The target was a putative restriction endonuclease from Leptospira, possibly a single domain of the full protein.

Target sequence: MILWIMALETEIPSGSKNDFDLTEMIHGEERMTPAPLAPHQRLVAKLFIIIQKYLEKHPVGEVILSPMDVIFEEGVNRLQPDLLFVGNKKKSIIQDWVRGIPDIVVEIVSKGTVTRDTVEKKAIYEKYGVPELWLVFPELQCLEIFSWENGRYQIHSSTDLSPSGAESKFLNGLNLTLDILFPSR

The starting design was a helical minibinder of 71 residues: NIAEGFVSYLSKSPFFLKKVRKVLSKLAEVAESSSDSDDDSDEDVEESIHYYLSYLALKFELAYRQFLASL

A model of the two together, with the target as the first chain:
Amino acid sequence: MILWIMALETEIPSGSKNDFDLTEMIHGEERMTPAPLAPHQRLVAKLFIIIQKYLEKHPVGEVILSPMDVIFEEGVNRLQPDLLFVGNKKKSIIQDWVRGIPDIVVEIVSKGTVTRDTVEKKAIYEKYGVPELWLVFPELQCLEIFSWENGRYQIHSSTDLSPSGAESKFLNGLNLTLDILFPSR
Amino acid sequence: NIAEGFVSYLSKSPFFLKKVRKVLSKLAEVAESSSDSDDDSDEDVEESIHYYLSYLALKFELAYRQFLASL
């Protein structure tokens, strides 16, 4: 019985070949994404909940979890940030995938992805002018928020630079403190 | 000159210096644990060193850009 059900369910209607792929395309080259560990996934979920609760009071856009393709340039640069945010003015870029430039992209930097996140992907986000890049360093308990200004990223906010936490130009009034991001057990 | 100005700028940035000291302390801890390790742990140690050095490189790059903007 189970084999019969599985055989019926494996038949895909014609034209539907949209297999979700956990790869990224960086400068036209497909790159495998390392499987995330549980602490990474917990932090992604926590950040999503924090931002979603803010958006319930201040509906200025939409936050989306990974995996989600962000297509900057077909066949060239297609990335899967850990989180993304799209403001209301840009919501048309949210299609089946995100096709365009989100207002915020978030990368949770692990030891296995540090060069990809801090060099390669940062450069790509800078090239296409993503307004804010968030880099989270869990082992250093640090959040860095970069703003795109005149073609280059500059530090906008950091949990290292202010005891009141990090803040975003798109999520006004949301203060991302170390206590919120990394609560004591 | 620019190099002297940058060094002076860094020495006056207490948050930058505090973070650099914390990261250097983490690197020293990794280096001490690796001196007695077998070969399998060397890849984990190298990955940790790379992580901390990459973070430092990012911090220095940003500090230099901020220094230039302050001129």

The site combined nonpolar target residues (V114, F137, L140, F146, I155, L161) with charged ones (K111, K122, E126, E144, R152, D160). The binder lay across it with helix 3, while helix 2 approached target L140 and D160. All structures and effects on binding below were a model's estimates, and none was measured. Each design was built on, and compared with, the best one so far, called the template.

## Design 1

The double mutation L62->V/A63->L was predicted to boost binding. In helix 3, binder L62 had rested against target F146, and valine kept that contact while adding Q154 and I155. Binder A63 had made no lasting contact, whereas the longer leucine reached target I155. Better coverage of this nonpolar patch probably helped, though neither mutation was tested alone. This design became the template.

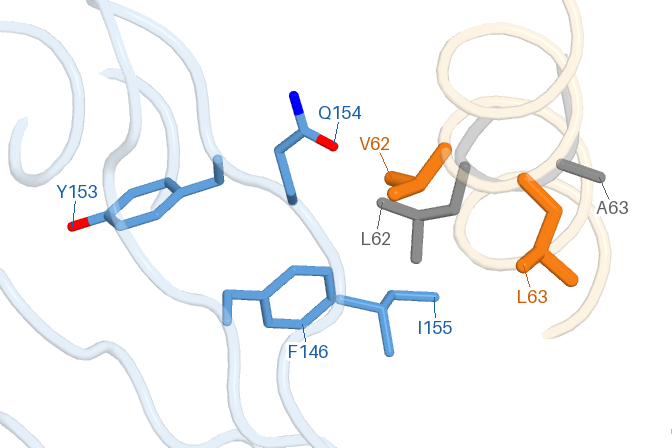
L62->V/A63->L beside target F146, Y153, Q154 and I155, with old side chains in gray, new ones in orange and target residues in blue. In every panel, a dashed line is a polar contact in that particular model; some don't hold up in repeat predictions, and the text doesn't count them.

## Design 2

L58->V was computed to be unfavorable. Binder L58, in helix 3, had lain against target K122, F137 and F146. Valine kept F146 and met T118 but lost the other contacts, suggesting that it was too short to fill the space beside the aromatic rings. Leucine stayed.

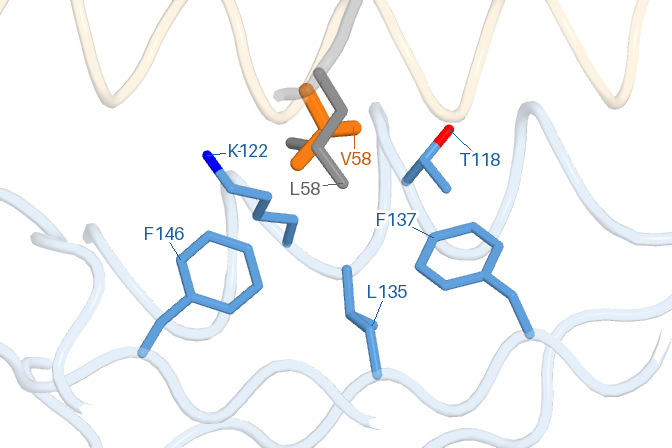
L58->V among target T118, K122, L135, F137 and F146.

## Design 3

K19->R left predicted binding about the same. In helix 2, binder K19 had formed a salt bridge with target D160 and hydrogen bonds to the backbone of L140 and Q141. Arginine kept the salt bridge and traded those hydrogen bonds for contact with C142 and a bridge to E144. Either positive side chain seemed to suit this acidic region, and the template was unchanged.

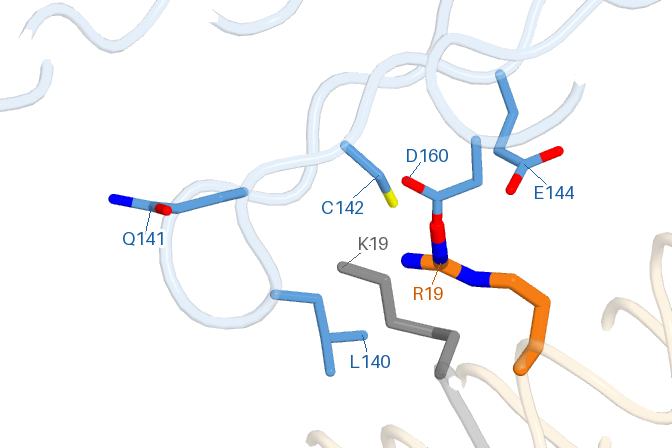
K19->R near target L140, Q141, C142, E144 and D160.

## Design 4

S13->R was predicted to boost binding. The serine, in the binder loop before helix 2, had no persistent contact with the target, and arginine only grazed target L161. Added positive charge near target D160 may have helped, but no salt bridge appeared and the contacts did not explain the gain. R13 was carried forward.

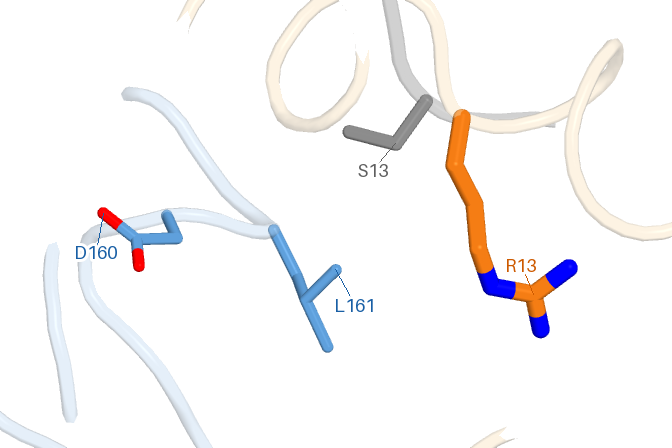
S13->R near target D160 and L161.

## Design 5

For S33->A, the computed effect was negligible. Neither serine nor alanine at this position in binder helix 2 engaged the target. Alanine generally favors helices, but that brought no evident benefit here, and the mutation was dropped.

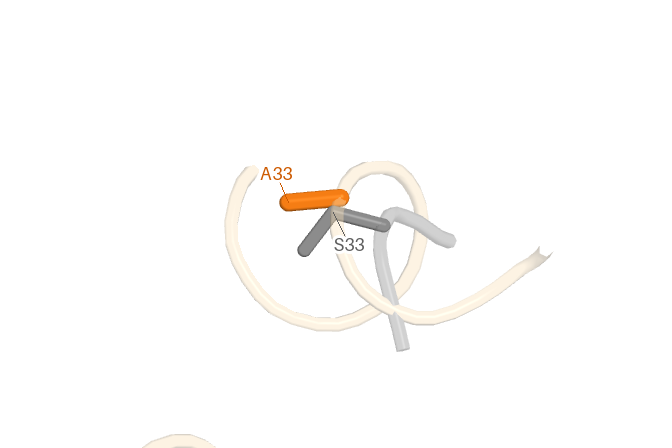
S33->A, with no target residue close enough to be drawn.

## Design 6

K59->L was computed to be favorable. In helix 3, binder K59 had formed salt bridges with target E144 and D160 and a hydrogen bond to S158. Leucine gave these up and settled against target F146. Meanwhile, binder K19 picked up E144 and S158, and binder F15 shifted toward target I155. The likely explanation was that leucine extended the nonpolar contact while another lysine took over the polar partners. This design became the new template.

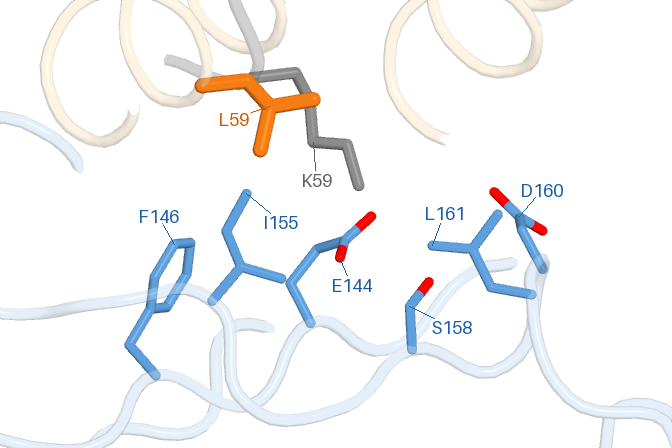
K59->L among target E144, F146, I155, S158, D160 and L161.

## Design 7

R65->S was predicted to diminish binding sharply. Binder R65, late in helix 3, had formed a salt bridge with target E126 and leaned against R152, despite the nearby positive charges of R152 and K122. With serine, the binder could no longer be placed reliably on the target. The long arginine presumably anchored this end of the helix, and it was retained.

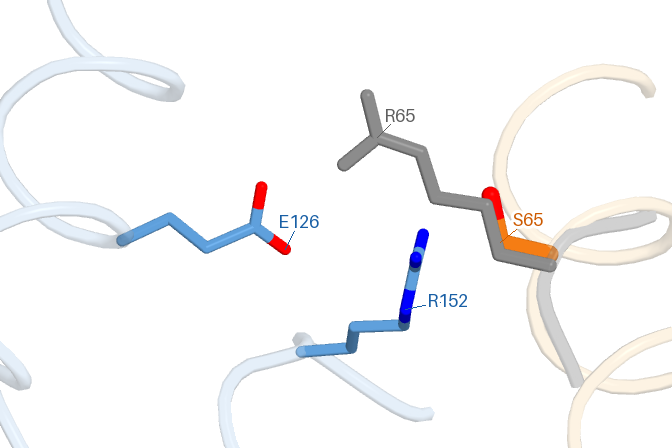
R65->S near target E126 and R152, with the variant laid onto the template's pose.

## Design 8

Q66->E made little difference to computed binding. Like the glutamine in binder helix 3, glutamate touched target Q154 and hydrogen-bonded to the backbone of I155. The two side chains have similar shapes, and the added charge found no salt-bridge partner. The template kept Q66.

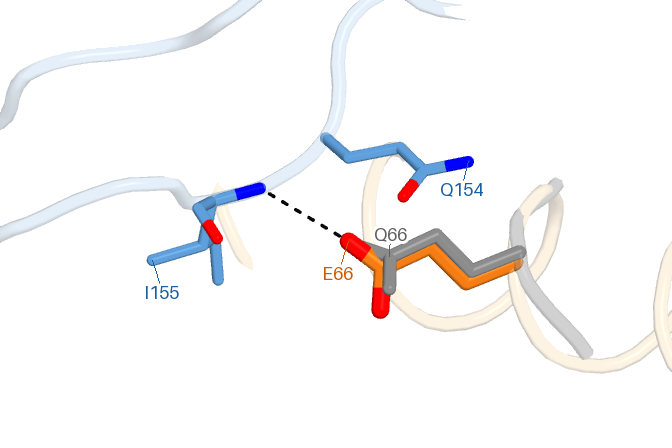
Q66->E beside target Q154 and I155.

## Design 9

E46->A was predicted to be roughly neutral. This position in binder helix 3 had no regular contact with the target before or after, so removing the charge broke no direct interaction. The mutation was not kept.

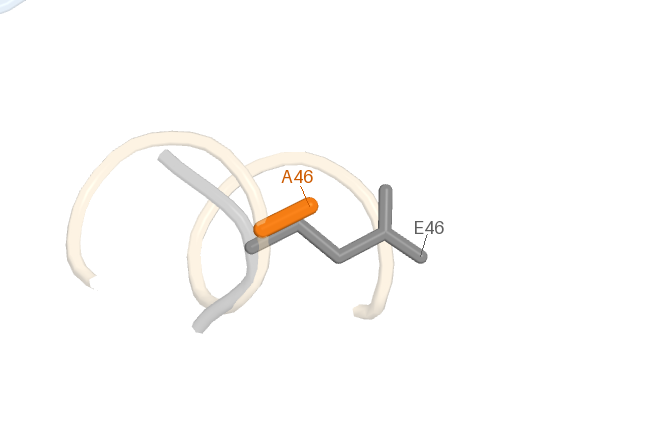
E46->A, with no target residue within drawing range.

## Design 10

R21->K was computed to be strongly unfavorable. Neither residue at this position in binder helix 2 held a contact with the target, and the charge was conserved. The distant hydrogen bond from binder Q66 to target I155 disappeared, but it had also vanished in design 9 without evident cost. The contacts thus left the drop unexplained, although arginine may have supported the binder's own fold. R21 stayed.

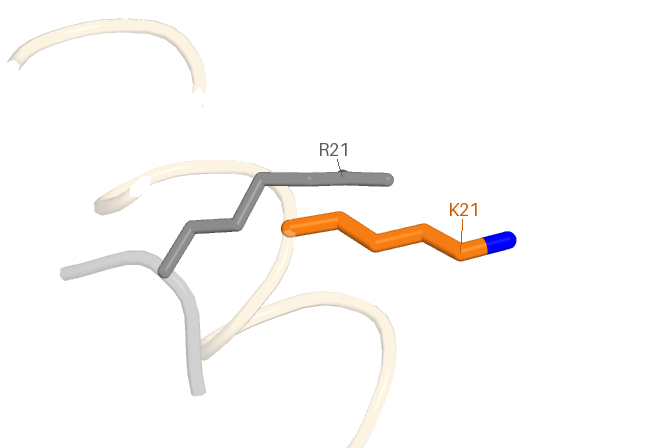
R21->K, with no target residue near enough to show.

## Design 11

Together, S11->K/Q66->E left predicted binding essentially unchanged. Position 11, in binder helix 1, stayed clear of the target, and E66 again reproduced the glutamine's contacts with target Q154 and I155. Since Q66->E alone had been neutral, the lysine appeared to add little. Neither mutation was adopted.

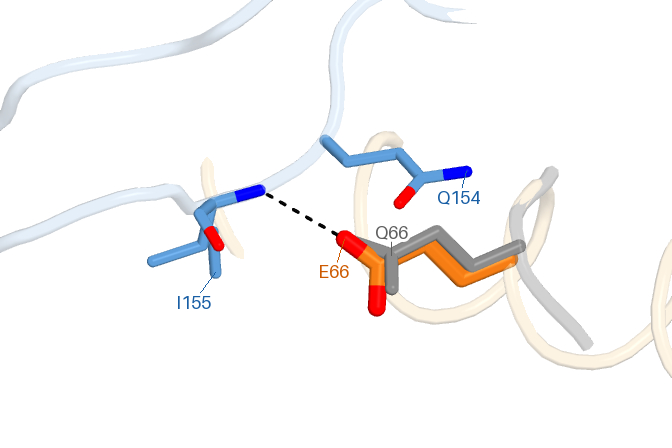
Q66->E from design 11, next to target Q154 and I155.

## Design 12

Y64->F/R65->S was predicted to diminish binding severely. Binder Y64, in helix 3, had not engaged the target, whereas R65 had held target E126 and R152. The variant had no trustworthy bound arrangement. R65->S alone had done the same, so it sufficed to explain the result, and the effect of phenylalanine remained unknown. The template stood.

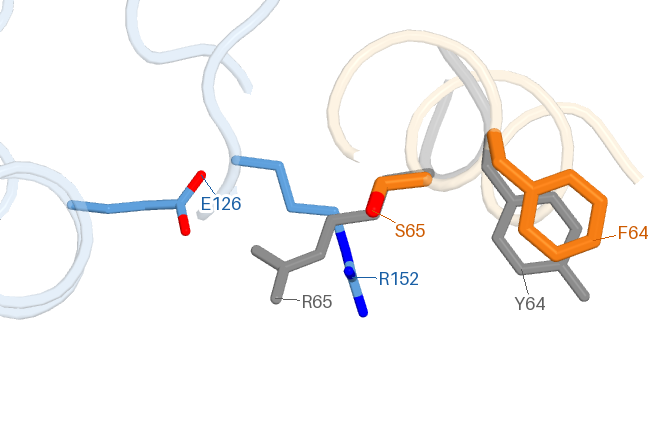
Y64->F/R65->S near target E126 and R152, with the variant superimposed on the template's pose.

## Design 13

No appreciable change was computed for I2->L. It exchanged similar nonpolar side chains at the start of binder helix 1, and neither maintained contact with the target. Isoleucine was kept.

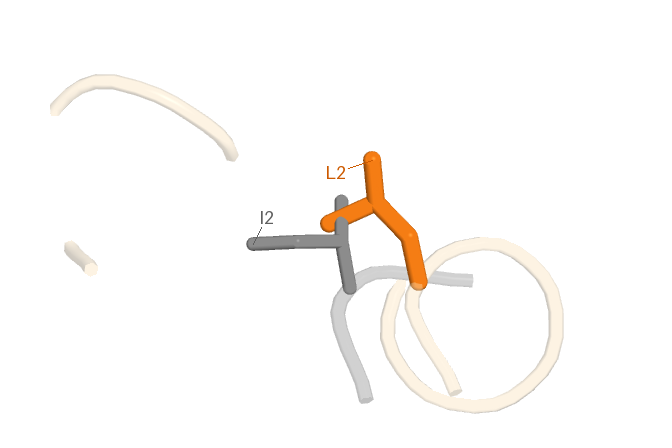
I2->L, with no target residue close enough to appear.

## Design 14

The pair L58->Y/R65->N was computed to be unfavorable. Tyrosine kept the leucine's contacts with target T118, K122, F137 and F146, reached L135 and hydrogen-bonded to E144, although binder Y51 lost contact with F137. Asparagine forfeited the salt bridge to target E126 and only brushed R152. Given design 7, losing the arginine was a plausible cause, but tyrosine's own effect could not be separated. Both mutations were discarded.

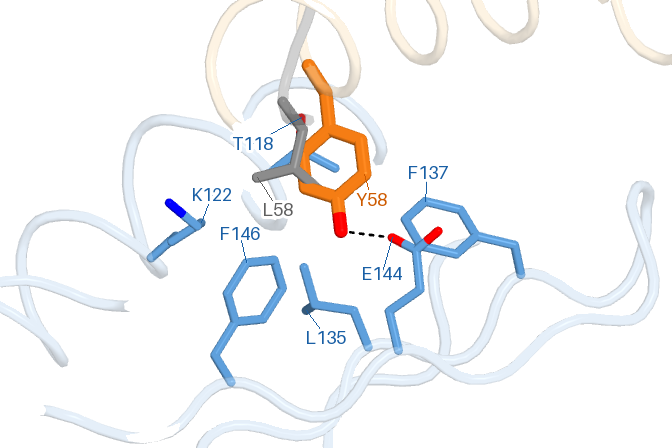
L58->Y among target T118, K122, L135, F137, E144 and F146.

## Design 15

A large loss of binding was predicted for K18->Y/Y55->L. In helix 2, binder K18 had hydrogen-bonded to the backbone of target D160, which tyrosine scarcely reached. In helix 3, binder Y55 had covered target F137, L140, C142 and E144 and hydrogen-bonded to E144. Leucine, shorter and without a hydroxyl, retained only F137 and L140. Either loss could have mattered, and the template was unchanged.

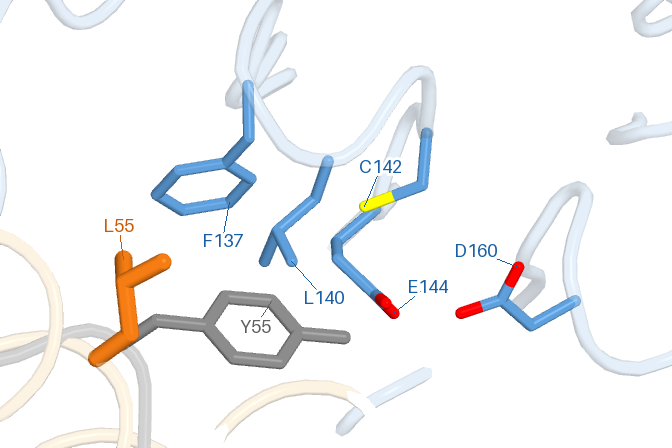
Y55->L among target F137, L140, C142, E144 and D160.

## Design 16

L63->F was computed to be about neutral. Both leucine and phenylalanine in binder helix 3 rested on target I155, and the larger ring found no further partner. Leucine apparently provided enough nonpolar surface, and it stayed.

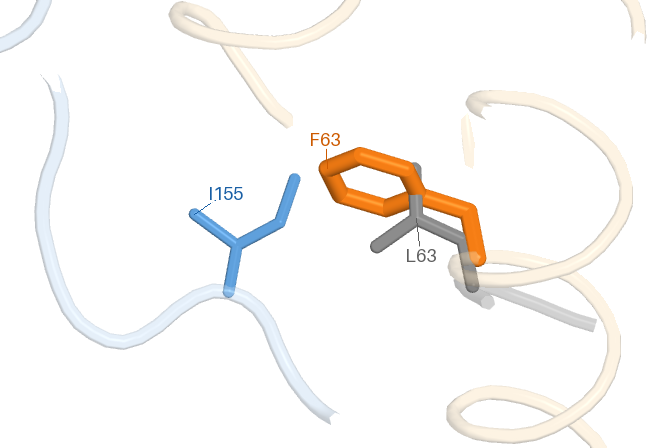
L63->F beside target I155.

## Design 17

K22->D/S48->A was predicted to diminish binding greatly. In helix 2, binder K22 had lain against target L140, hydrogen-bonded to its backbone and formed a salt bridge with D160. Aspartate lost all of this and put a negative charge near an acidic region. In helix 3, alanine removed the hydrogen bond from binder S48 to target K111. The mutations were not separated, so neither could be singled out, and neither was kept.

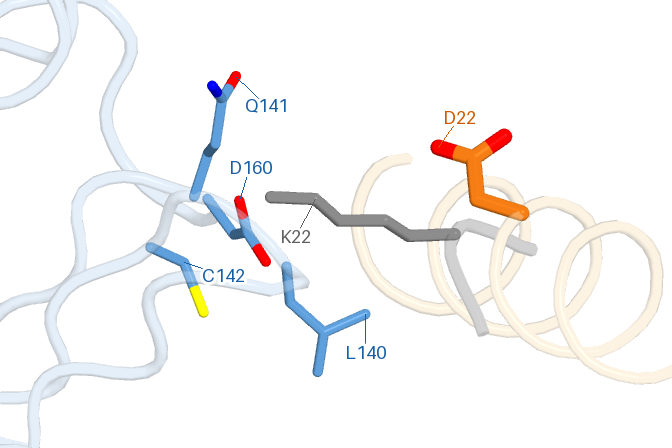
K22->D near target L140, Q141, C142 and D160.

## What the predictions favored

The best design overall was design 6, carrying S13->R/K59->L/L62->V/A63->L. It was predicted to bind far better than the start, with a confidently modelled interface.

Final sequence: NIAEGFVSYLSKRPFFLKKVRKVLSKLAEVAESSSDSDDDSDEDVEESIHYYLSYLALLFEVLYRQFLASL

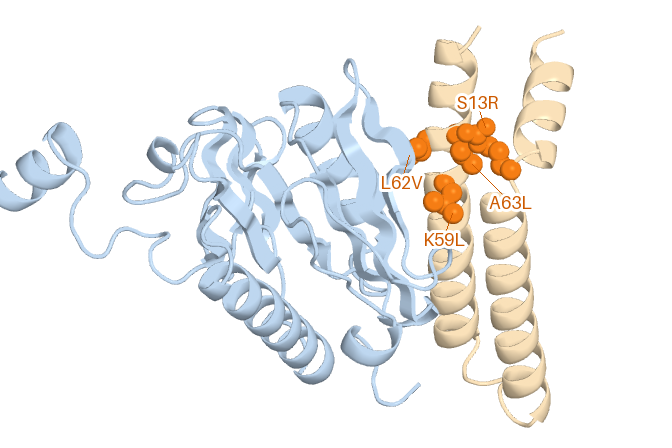
The final complex, with the target in pale blue, the binder in pale orange and side chains that differ from the start as orange spheres.

The predictions favored a nonpolar face on binder helix 3. Binder Y51, Y52 and Y55 covered the target around F137 and L140, with Y55 also hydrogen-bonding to E144. Binder L58, L59 and V62 gathered around target F146, while L63 and F15 covered I155. Leucine was preferred to valine at 58 and to lysine at 59, and phenylalanine offered nothing extra at 63.

Around this core, the modelled interface called for long, positive side chains: arginine at binder position 65 for target E126, lysine or arginine at 19 for E144 and D160, and probably the lysines at 18 and 22. Binder S48 and H50 supplied hydrogen bonds to target K111 and T115. Arginine was also favored at 13 and 21, for reasons the contacts did not reveal.

The clearest changes to avoid, according to the predictions, were shortening R65 or L58 and replacing R21 with lysine. K18->Y/Y55->L and K22->D/S48->A were also strongly disfavored, but were tested only as pairs. The mutations tried at binder positions 2, 11, 33, 46 and 66 made little computed difference.